Researcher: A protein surface that mixes aromatic rings with charged groups asks a partner to cover greasy patches without stranding charges away from water. Here the surface belongs to a Streptococcus bacteriocin immunity protein, and the partner is an 87-residue helical minibinder.

Target: MTTEVINAIDKFITISNKYHIDGIASQINVLNELKTKLLKKSAFSEREKISLYQALFPSRGGLSDINYWNDNFEKRKEVNTQLFEQKTIIANYLLGKR

Starting binder: SKEKLTKEDLKDLKEFIKKLKELIKSVKEGGEPLIIQHAFLALRSQHKNLVDDLNKLDKNSKAYKIVAKDLAIAKKILKILEKKIFN

The two are predicted to dock like this:
């Protein structure tokens, strides 16, 4: 549960750094804040979870709008698939899906 | 001509279409607003990925033309849904 979300945050940040994903510095800060609170085993209200979700997944920009480009189709698909999987874990936690 | 559609490509397209139909139903019937919103954001991202991956096909091929038409229709549907979800 929280371990899965913490691992997803770590993987997302690692992949984002490795492949130089730009334009998400504020979302990376929010992810680090979420991780810190999860490590402290802090309880989140539904309002706090919604606020974190909206900071990470605005209607434009944020984590939803990441699209890694590489001329190599297999690498492009691999990286985008990994990012999508980690985003899904994080979003499901914040929206109350297990 | 670069490549032909793989079984994985067809699976990805079929899953995208299935999820788009599910989102249309959810918007029509009314559901949890943020869940609907997130499903939309995921589909918009997946649509862009599918469009980007179309470039691996020969643009003159029948497969390209069919997939391109489906993705163009899906884009129009996504624009309508965006307006309903965020307005």
């Amino acid at each position: 549960m929280t371990t899965e979300v913490i691992n997803a945050i770590d993987k997302f940040i690692t992949i984002s750094n490795k492949y130089h994903i730009d334009g998400i510095a504020s979302q990376i800060n929010v992810l680090n804040e979420l991780k810190t609170k999860l490590l402290k085993k802090s309880a989140f209200s539904e309002r706090e979870k919604i606020s974190l979700y909206q900071a990470l997944f605005p209607s434009r920009g944020g984590l939803s709008d990441i699209n890694y480009w590489n001329d190599n189709f297999e690498k492009r698909k691999e990286v985008n698939t990994q990012l999508f999987e980690q985003k899904t874990i994080i979003a499901n936690y914040l929206l109350g899906k297990r | 001509s670069k490549e032909k559609l793989t079984k994985e490509d067809l699976k990805d397209l079929k899953e995208f279409i299935k999820k788009l139909k599910e989102l249309i139903k959810s918007v029509k019937e009314g559901g949890e607003p943020l869940i609907i919103q997130h499903a939309f954001l995921a589909l918009r991202s997946q649509h862009k990925n599918l469009v980007d991956d179309l470039n691996k096909l020969d643009k003159n091929s029948k497969a390209y033309k069919i997939v391109a038409k489906d993705l163009a229709i899906a884009k129009k549907i996504l624009k309508i849904l965006e307006k309903k979800i965020f307005n």

Modeller: Every structure and binding outcome here is predicted, not measured. Each mutant is compared with the parent sequence, meaning the best binder so far, and only improvements carry forward.

Researcher: Which way does affinity move with Gln37→Ala in the binder?

Modeller: Sharply downward, by prediction. Gln37, on helix 2, only grazes target Tyr53 and Phe57, yet with alanine no reliable complex emerges. Such light contacts don't explain the loss.

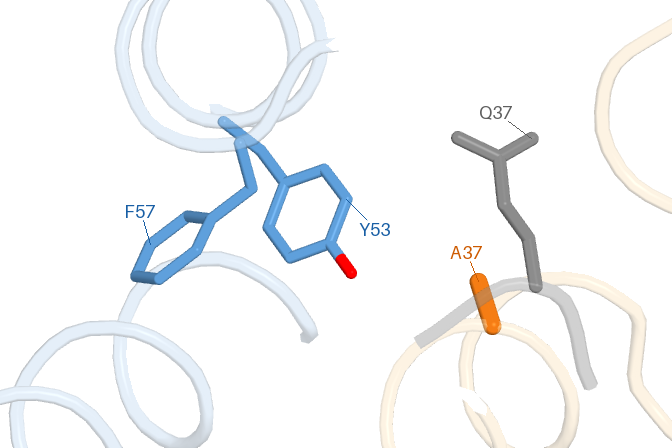
Gln37→Ala beside target Tyr53 and Phe57, with the old side chain gray, the new one orange and target residues blue. The close-ups each come from a single predicted structure, whose polar contacts are dashed; some don't hold up in repeat predictions, and the text doesn't count them.

Researcher: Is the interaction likely to be reinforced by Asp53→Ile?

Modeller: No, likely badly undermined. Asp53, on helix 2, rests against target Phe73 and forms a salt bridge with Arg76. Isoleucine cannot pair with that charge, which may be why its binding mode is uncertain.

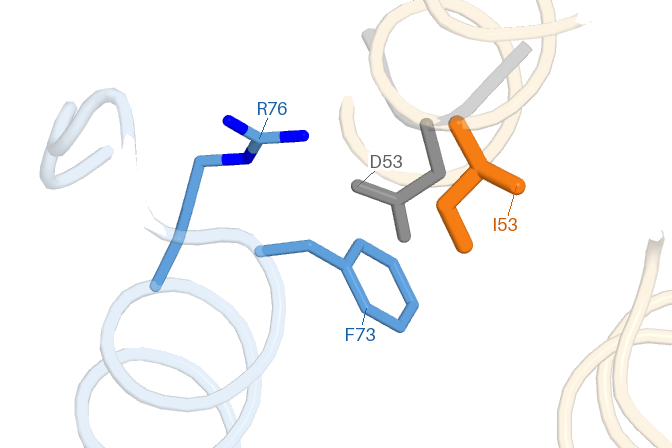
Asp53→Ile overlaid on the parent pose, with target Phe73 and Arg76.

Researcher: Is Asp52→Val worth making?

Modeller: Probably not; binding is predicted to fall steeply. Valine keeps this helix 2 position against target Trp69 and adds Arg76, but binder Lys48 and Asn49 lose target Asn67, and binder Leu34 loses target Tyr53. A new salt bridge from binder Asp9 to target Lys77 apparently cannot compensate.

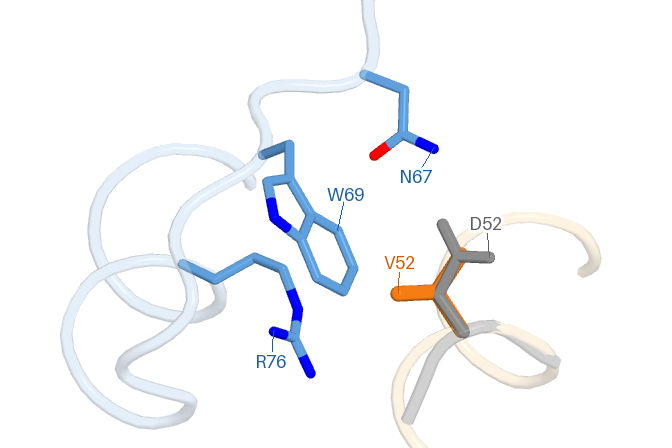
Asp52→Val with target Asn67, Trp69 and Arg76.

Researcher: Does Gln37→Leu make it bind better?

Modeller: No, predicted binding is far worse, with no dependable placement. Leucine might seem suited to target Tyr53 and Phe57, but it fares like alanine, suggesting that glutamine's polar amide matters.

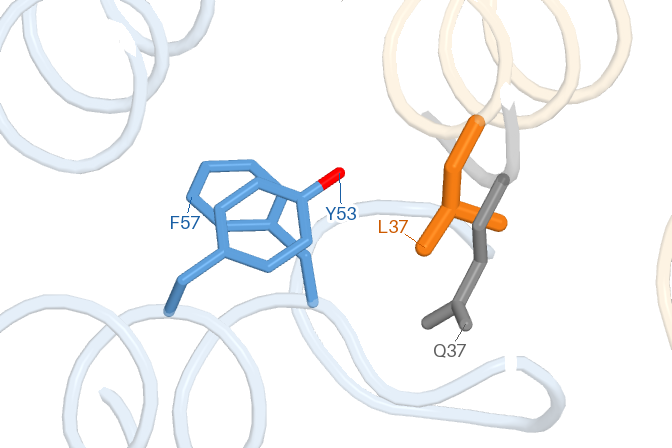
Gln37→Leu with target Tyr53 and Phe57.

Researcher: Where does Leu41→Pro take affinity?

Modeller: Far downward in the prediction, leaving the pose unresolved. Leu41 nestles against target Phe57, Ser59 and Ser64. Proline probably sacrifices that fit and, lacking a backbone NH, disturbs helix 2.

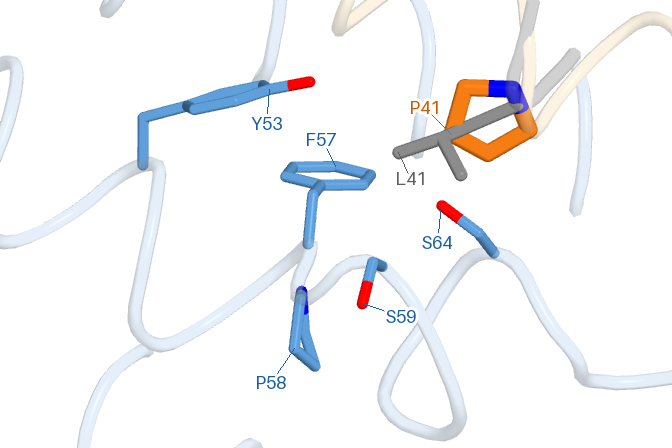
Leu41→Pro overlaid on the parent pose, near target Phe57, Ser59 and Ser64.

Researcher: Should Ala42→Gly strengthen the interaction?

Modeller: No, it is expected to weaken it. Alanine's methyl touches target Phe84; glycine loses that contact and may loosen helix 2. Binder Gln46 also leaves that ring, and the hydrogen bond to target Asn67 passes from binder Asn49 to Asp52.

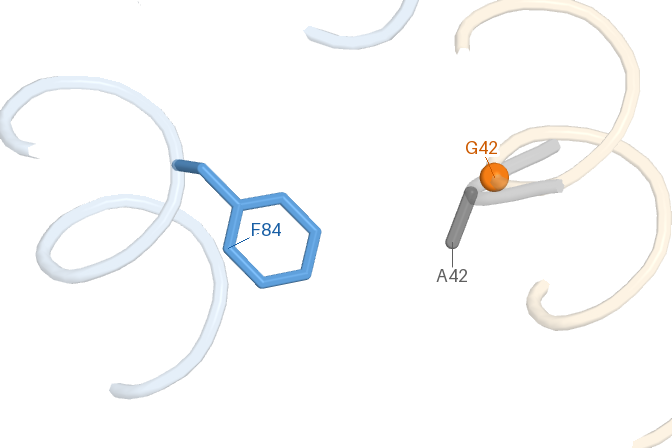
Ala42→Gly with target Phe84.

Researcher: Would Glu82→Asp pay off?

Modeller: Not for binding; little change is expected. The shorter acid on helix 3 gives up a salt bridge to target Arg60, and binder Arg44 stops leaning on that arginine. The pairing appears dispensable.

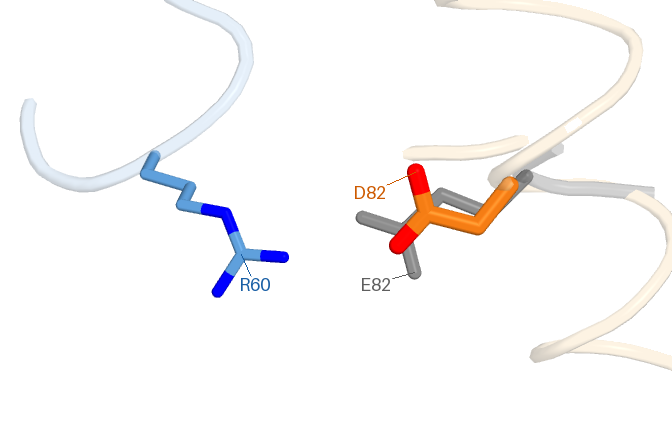
Glu82→Asp with target Arg60.

Researcher: Does Arg44→Asp improve binding?

Modeller: No, computed binding is much worse, without a trustworthy pose. Arg44, on helix 2, hydrogen-bonds to the target's Ser59 backbone, pairs with Asp65 and lies against Arg60 despite their like charges. Aspartate probably lacks the reach and repels target Asp65.

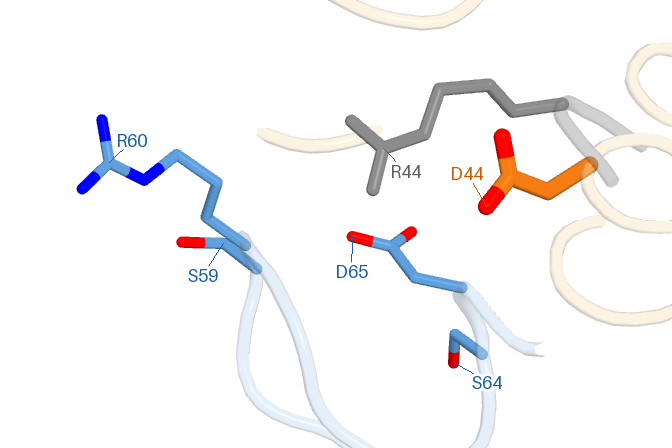
Arg44→Asp with target Ser59, Arg60, Ser64 and Asp65.

Researcher: In which direction does Lys56→Asp move affinity?

Modeller: Upward, as modelled. Lysine, on helix 2, merely brushes target Phe73, whereas aspartate forms a salt bridge with target Arg76, so a second acid seems to suit that arginine. Binder Asp52 also gains a hydrogen bond to target Asn67. This mutant becomes the parent sequence.

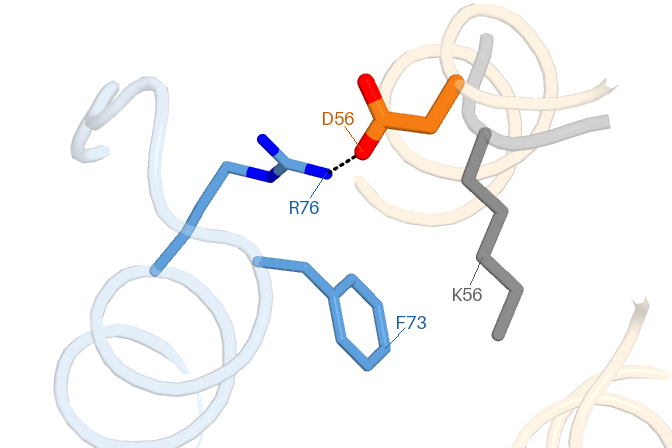
Lys56→Asp with target Phe73 and Arg76.

Researcher: Is Leu41→Tyr likely to reinforce the interaction?

Modeller: No, likely to undermine it severely, with no convincing complex. The space that leucine fills beside target Phe57, Ser59 and Ser64 may not accept a large, rigid ring.

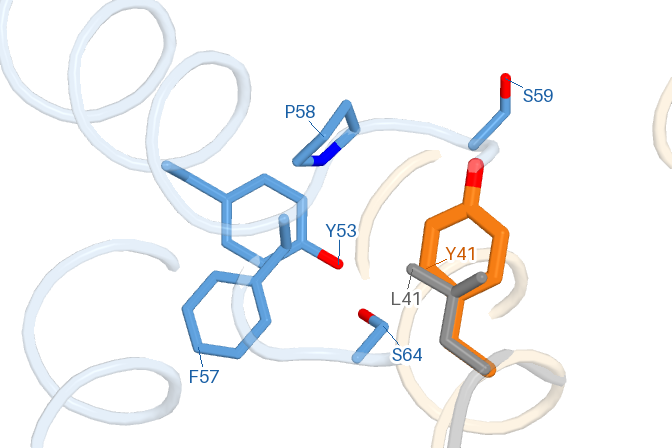
Leu41→Tyr near target Phe57, Ser59 and Ser64.

Researcher: What about His38→Asn, is that worthwhile?

Modeller: Probably not; a large drop in binding is predicted, and the placement becomes unclear. His38, on helix 2, hydrogen-bonds to target Tyr53 and sits among that ring, Phe57, Ala91 and Leu95. Asparagine can hydrogen-bond but presumably cannot fill the same space.

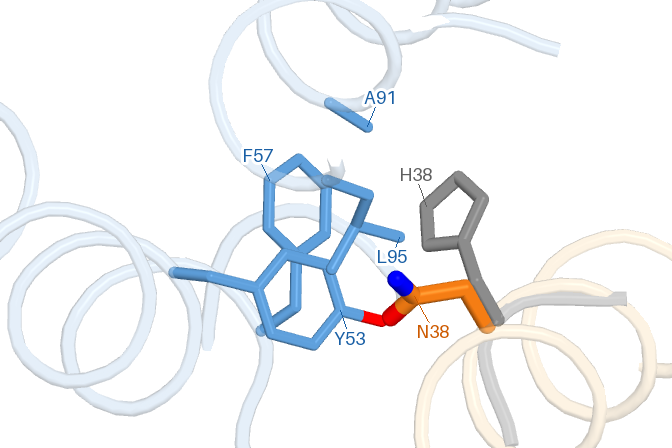
His38→Asn overlaid on the parent pose, with target Tyr53, Phe57, Ala91 and Leu95.

Researcher: Do Leu5→Ile, Ile35→Gln and Ala42→Glu together give better binding?

Modeller: Yes, predicted binding goes up. Glu42 keeps the contact with target Phe84 and adds a hydrogen bond to Thr88. Gln35, on helix 2, touches target Leu95 less than isoleucine does, and neither residue at position 5, on helix 1, makes steady contact here. No single substitution can take the credit, and all three enter the parent sequence.

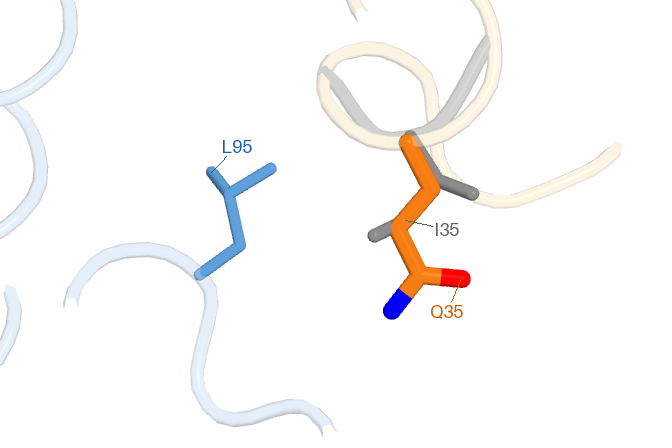
Ile35→Gln with target Leu95.

Researcher: How does affinity respond to Asp9→Ile?

Modeller: It is predicted to rise. Aspartate, on helix 1, only skims target Phe73 and Lys77, while isoleucine settles against the ring. Binder Glu8 and Asp56 join it there, and binder Asn55 meets target Trp69. Better coverage of these aromatics plausibly explains the gain, and Ile9 joins the parent sequence.

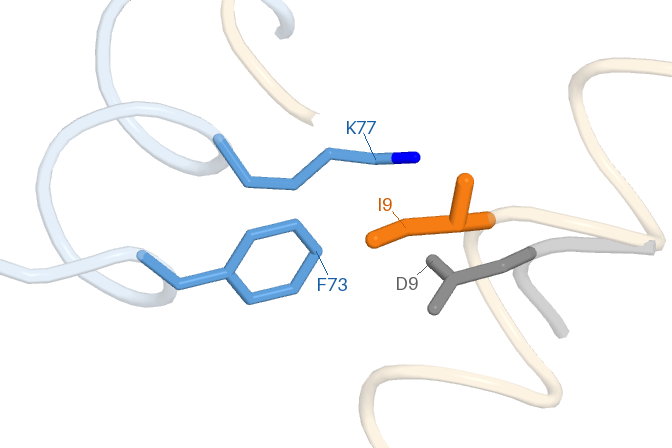
Asp9→Ile with target Phe73 and Lys77.

Researcher: Would Lys79→Asp reinforce the interaction?

Modeller: No, it is likely left as is. Neither side chain at this helix 3 position keeps contact with the target, so the charge reversal probably goes unfelt. Lys79 stays.

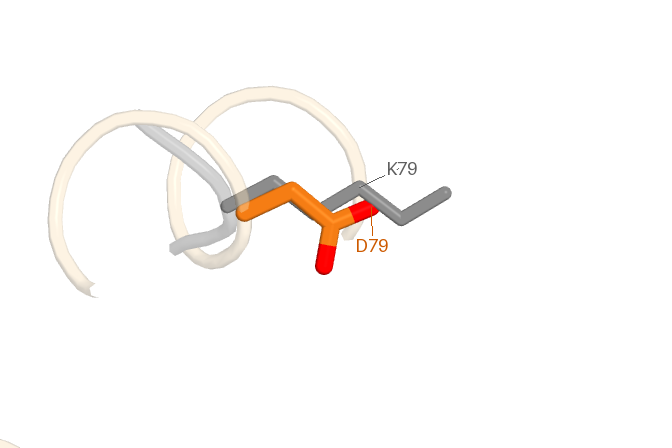
Lys79→Asp, with no target residue near enough to draw.

Researcher: Is combining His38→Asp, Leu41→Thr and Glu82→Ile worth it?

Modeller: Probably not; binding is predicted to plunge, with no settled pose. Two side chains that meet target Phe57 shrink, and the acid paired with target Arg60 disappears. Earlier mutants point toward positions 38 and 41, though these substitutions aren't separated.

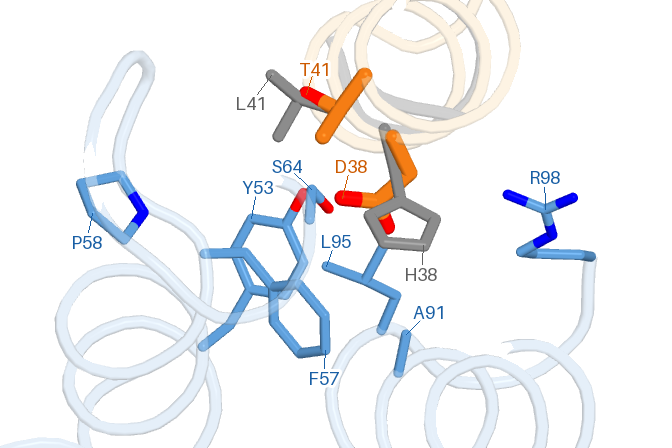
His38→Asp and Leu41→Thr overlaid on the parent pose, near target Tyr53, Phe57, Ser64 and Leu95.

Researcher: Does the binder do better with Ile9→Tyr?

Modeller: No, it is predicted to bind worse. Tyrosine fails to hold isoleucine's contact with target Phe73, and binder Asn55 loses target Trp69. A compact aliphatic group seems to fit here better than another ring.

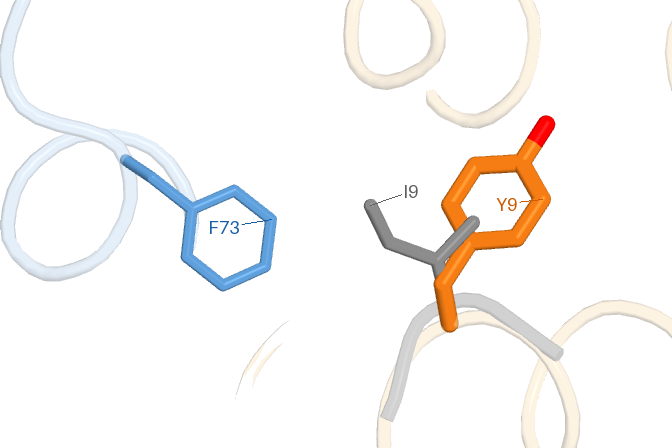
Ile9→Tyr with target Phe73.

Researcher: Which way does affinity go with Gln35→Val, Asp52→Leu and Asp53→Val?

Modeller: Downward, by prediction. Val35 rests on target Lys97, Leu52 retains target Trp69, and binder Ser45 gains a hydrogen bond to the target's Ser64 backbone. However, position 53 loses its salt bridge to target Arg76, positions 48, 49 and 52 release target Asn67, and binder Asn55 leaves target Trp69. The polar losses probably dominate, though blame cannot be apportioned.

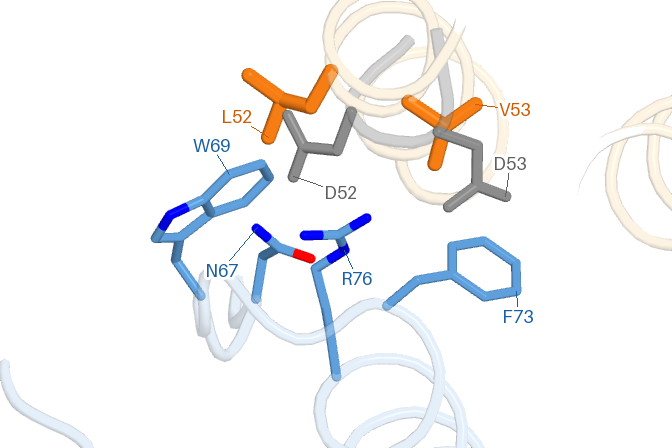
Asp52→Leu and Asp53→Val with target Asn67, Trp69, Phe73 and Arg76.

Researcher: Are Ala39→Ser, Leu41→Pro and Glu82→Asp likely to strengthen the interaction?

Modeller: No, likely to weaken it greatly. Pro41 loses target Phe57 and scarcely reaches Ser59 and Ser64, while binder His38 and Arg44 lose packing against target Ala91 and Arg60, respectively. Position 39 has no steady contact either way, and Asp82 keeps the salt bridge here. Proline is the main suspect, given its earlier effect alone.

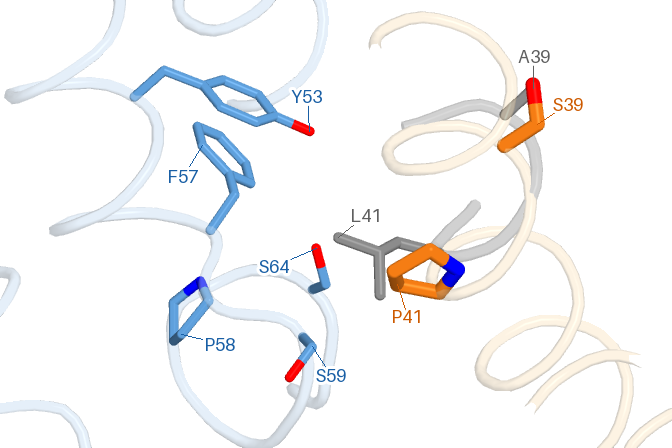
Leu41→Pro and Ala39→Ser near target Phe57, Ser59 and Ser64.

Researcher: Is there anything to gain from Glu42→Asn?

Modeller: Not for binding; about the same is expected. Both side chains lie against target Phe84, and glutamate's hydrogen bond to target Thr88 is already absent in the parent sequence. Packing seems to matter more than charge, and Glu42 stays.

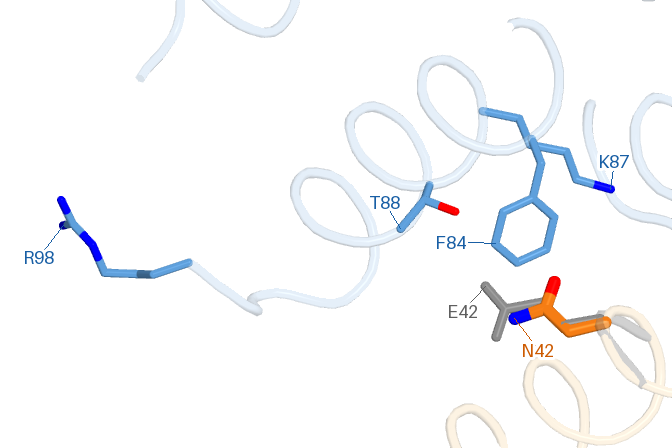
Glu42→Asn near target Phe84, Lys87 and Thr88.

Researcher: Which sequence comes out best overall?

Modeller: The one carrying Leu5→Ile, Asp9→Ile, Ile35→Gln, Ala42→Glu and Lys56→Asp. It is predicted to bind far better than the start, with a confidently modelled interface in which Ile5 also meets target Phe73.

Its sequence: SKEKITKEILKDLKEFIKKLKELIKSVKEGGEPLQIQHAFLELRSQHKNLVDDLNDLDKNSKAYKIVAKDLAIAKKILKILEKKIFN

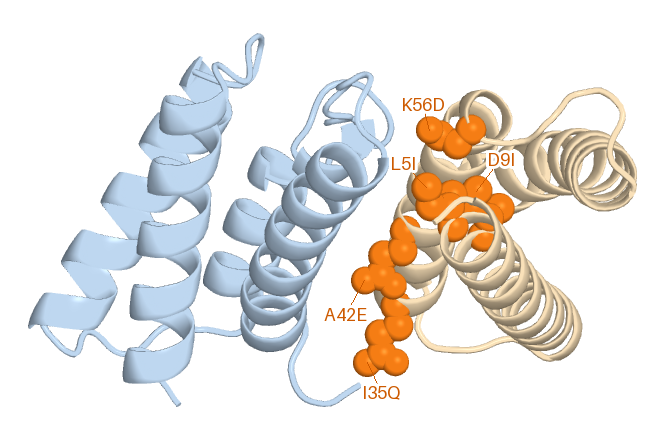
The final complex, with the target pale blue, the binder pale orange and side chains that differ from the start as orange spheres.

Researcher: So what does this target want from a binder?

Modeller: The predictions favor an interface carried by helix 2. That means histidine at 38 against target Tyr53 and Phe57, leucine at 41 beside target Phe57, and arginine at 44 reaching target Ser59 and Asp65. Position 37 prefers glutamine, for unclear reasons, and 42 needs a side chain that touches target Phe84.

Farther along, they favor aspartates at 53 and 56 for target Arg76, and polar residues at 49 and 52 for target Asn67. Helix 1 adds a compact hydrophobic side chain at 9 against target Phe73, while 79 and 82 on helix 3 tolerate the aspartates tried. They disfavor proline or tyrosine at 41, glycine at 42, smaller polar residues at 38, an acid at 44, tyrosine at 9, and hydrophobic replacements at 37, 52 or 53.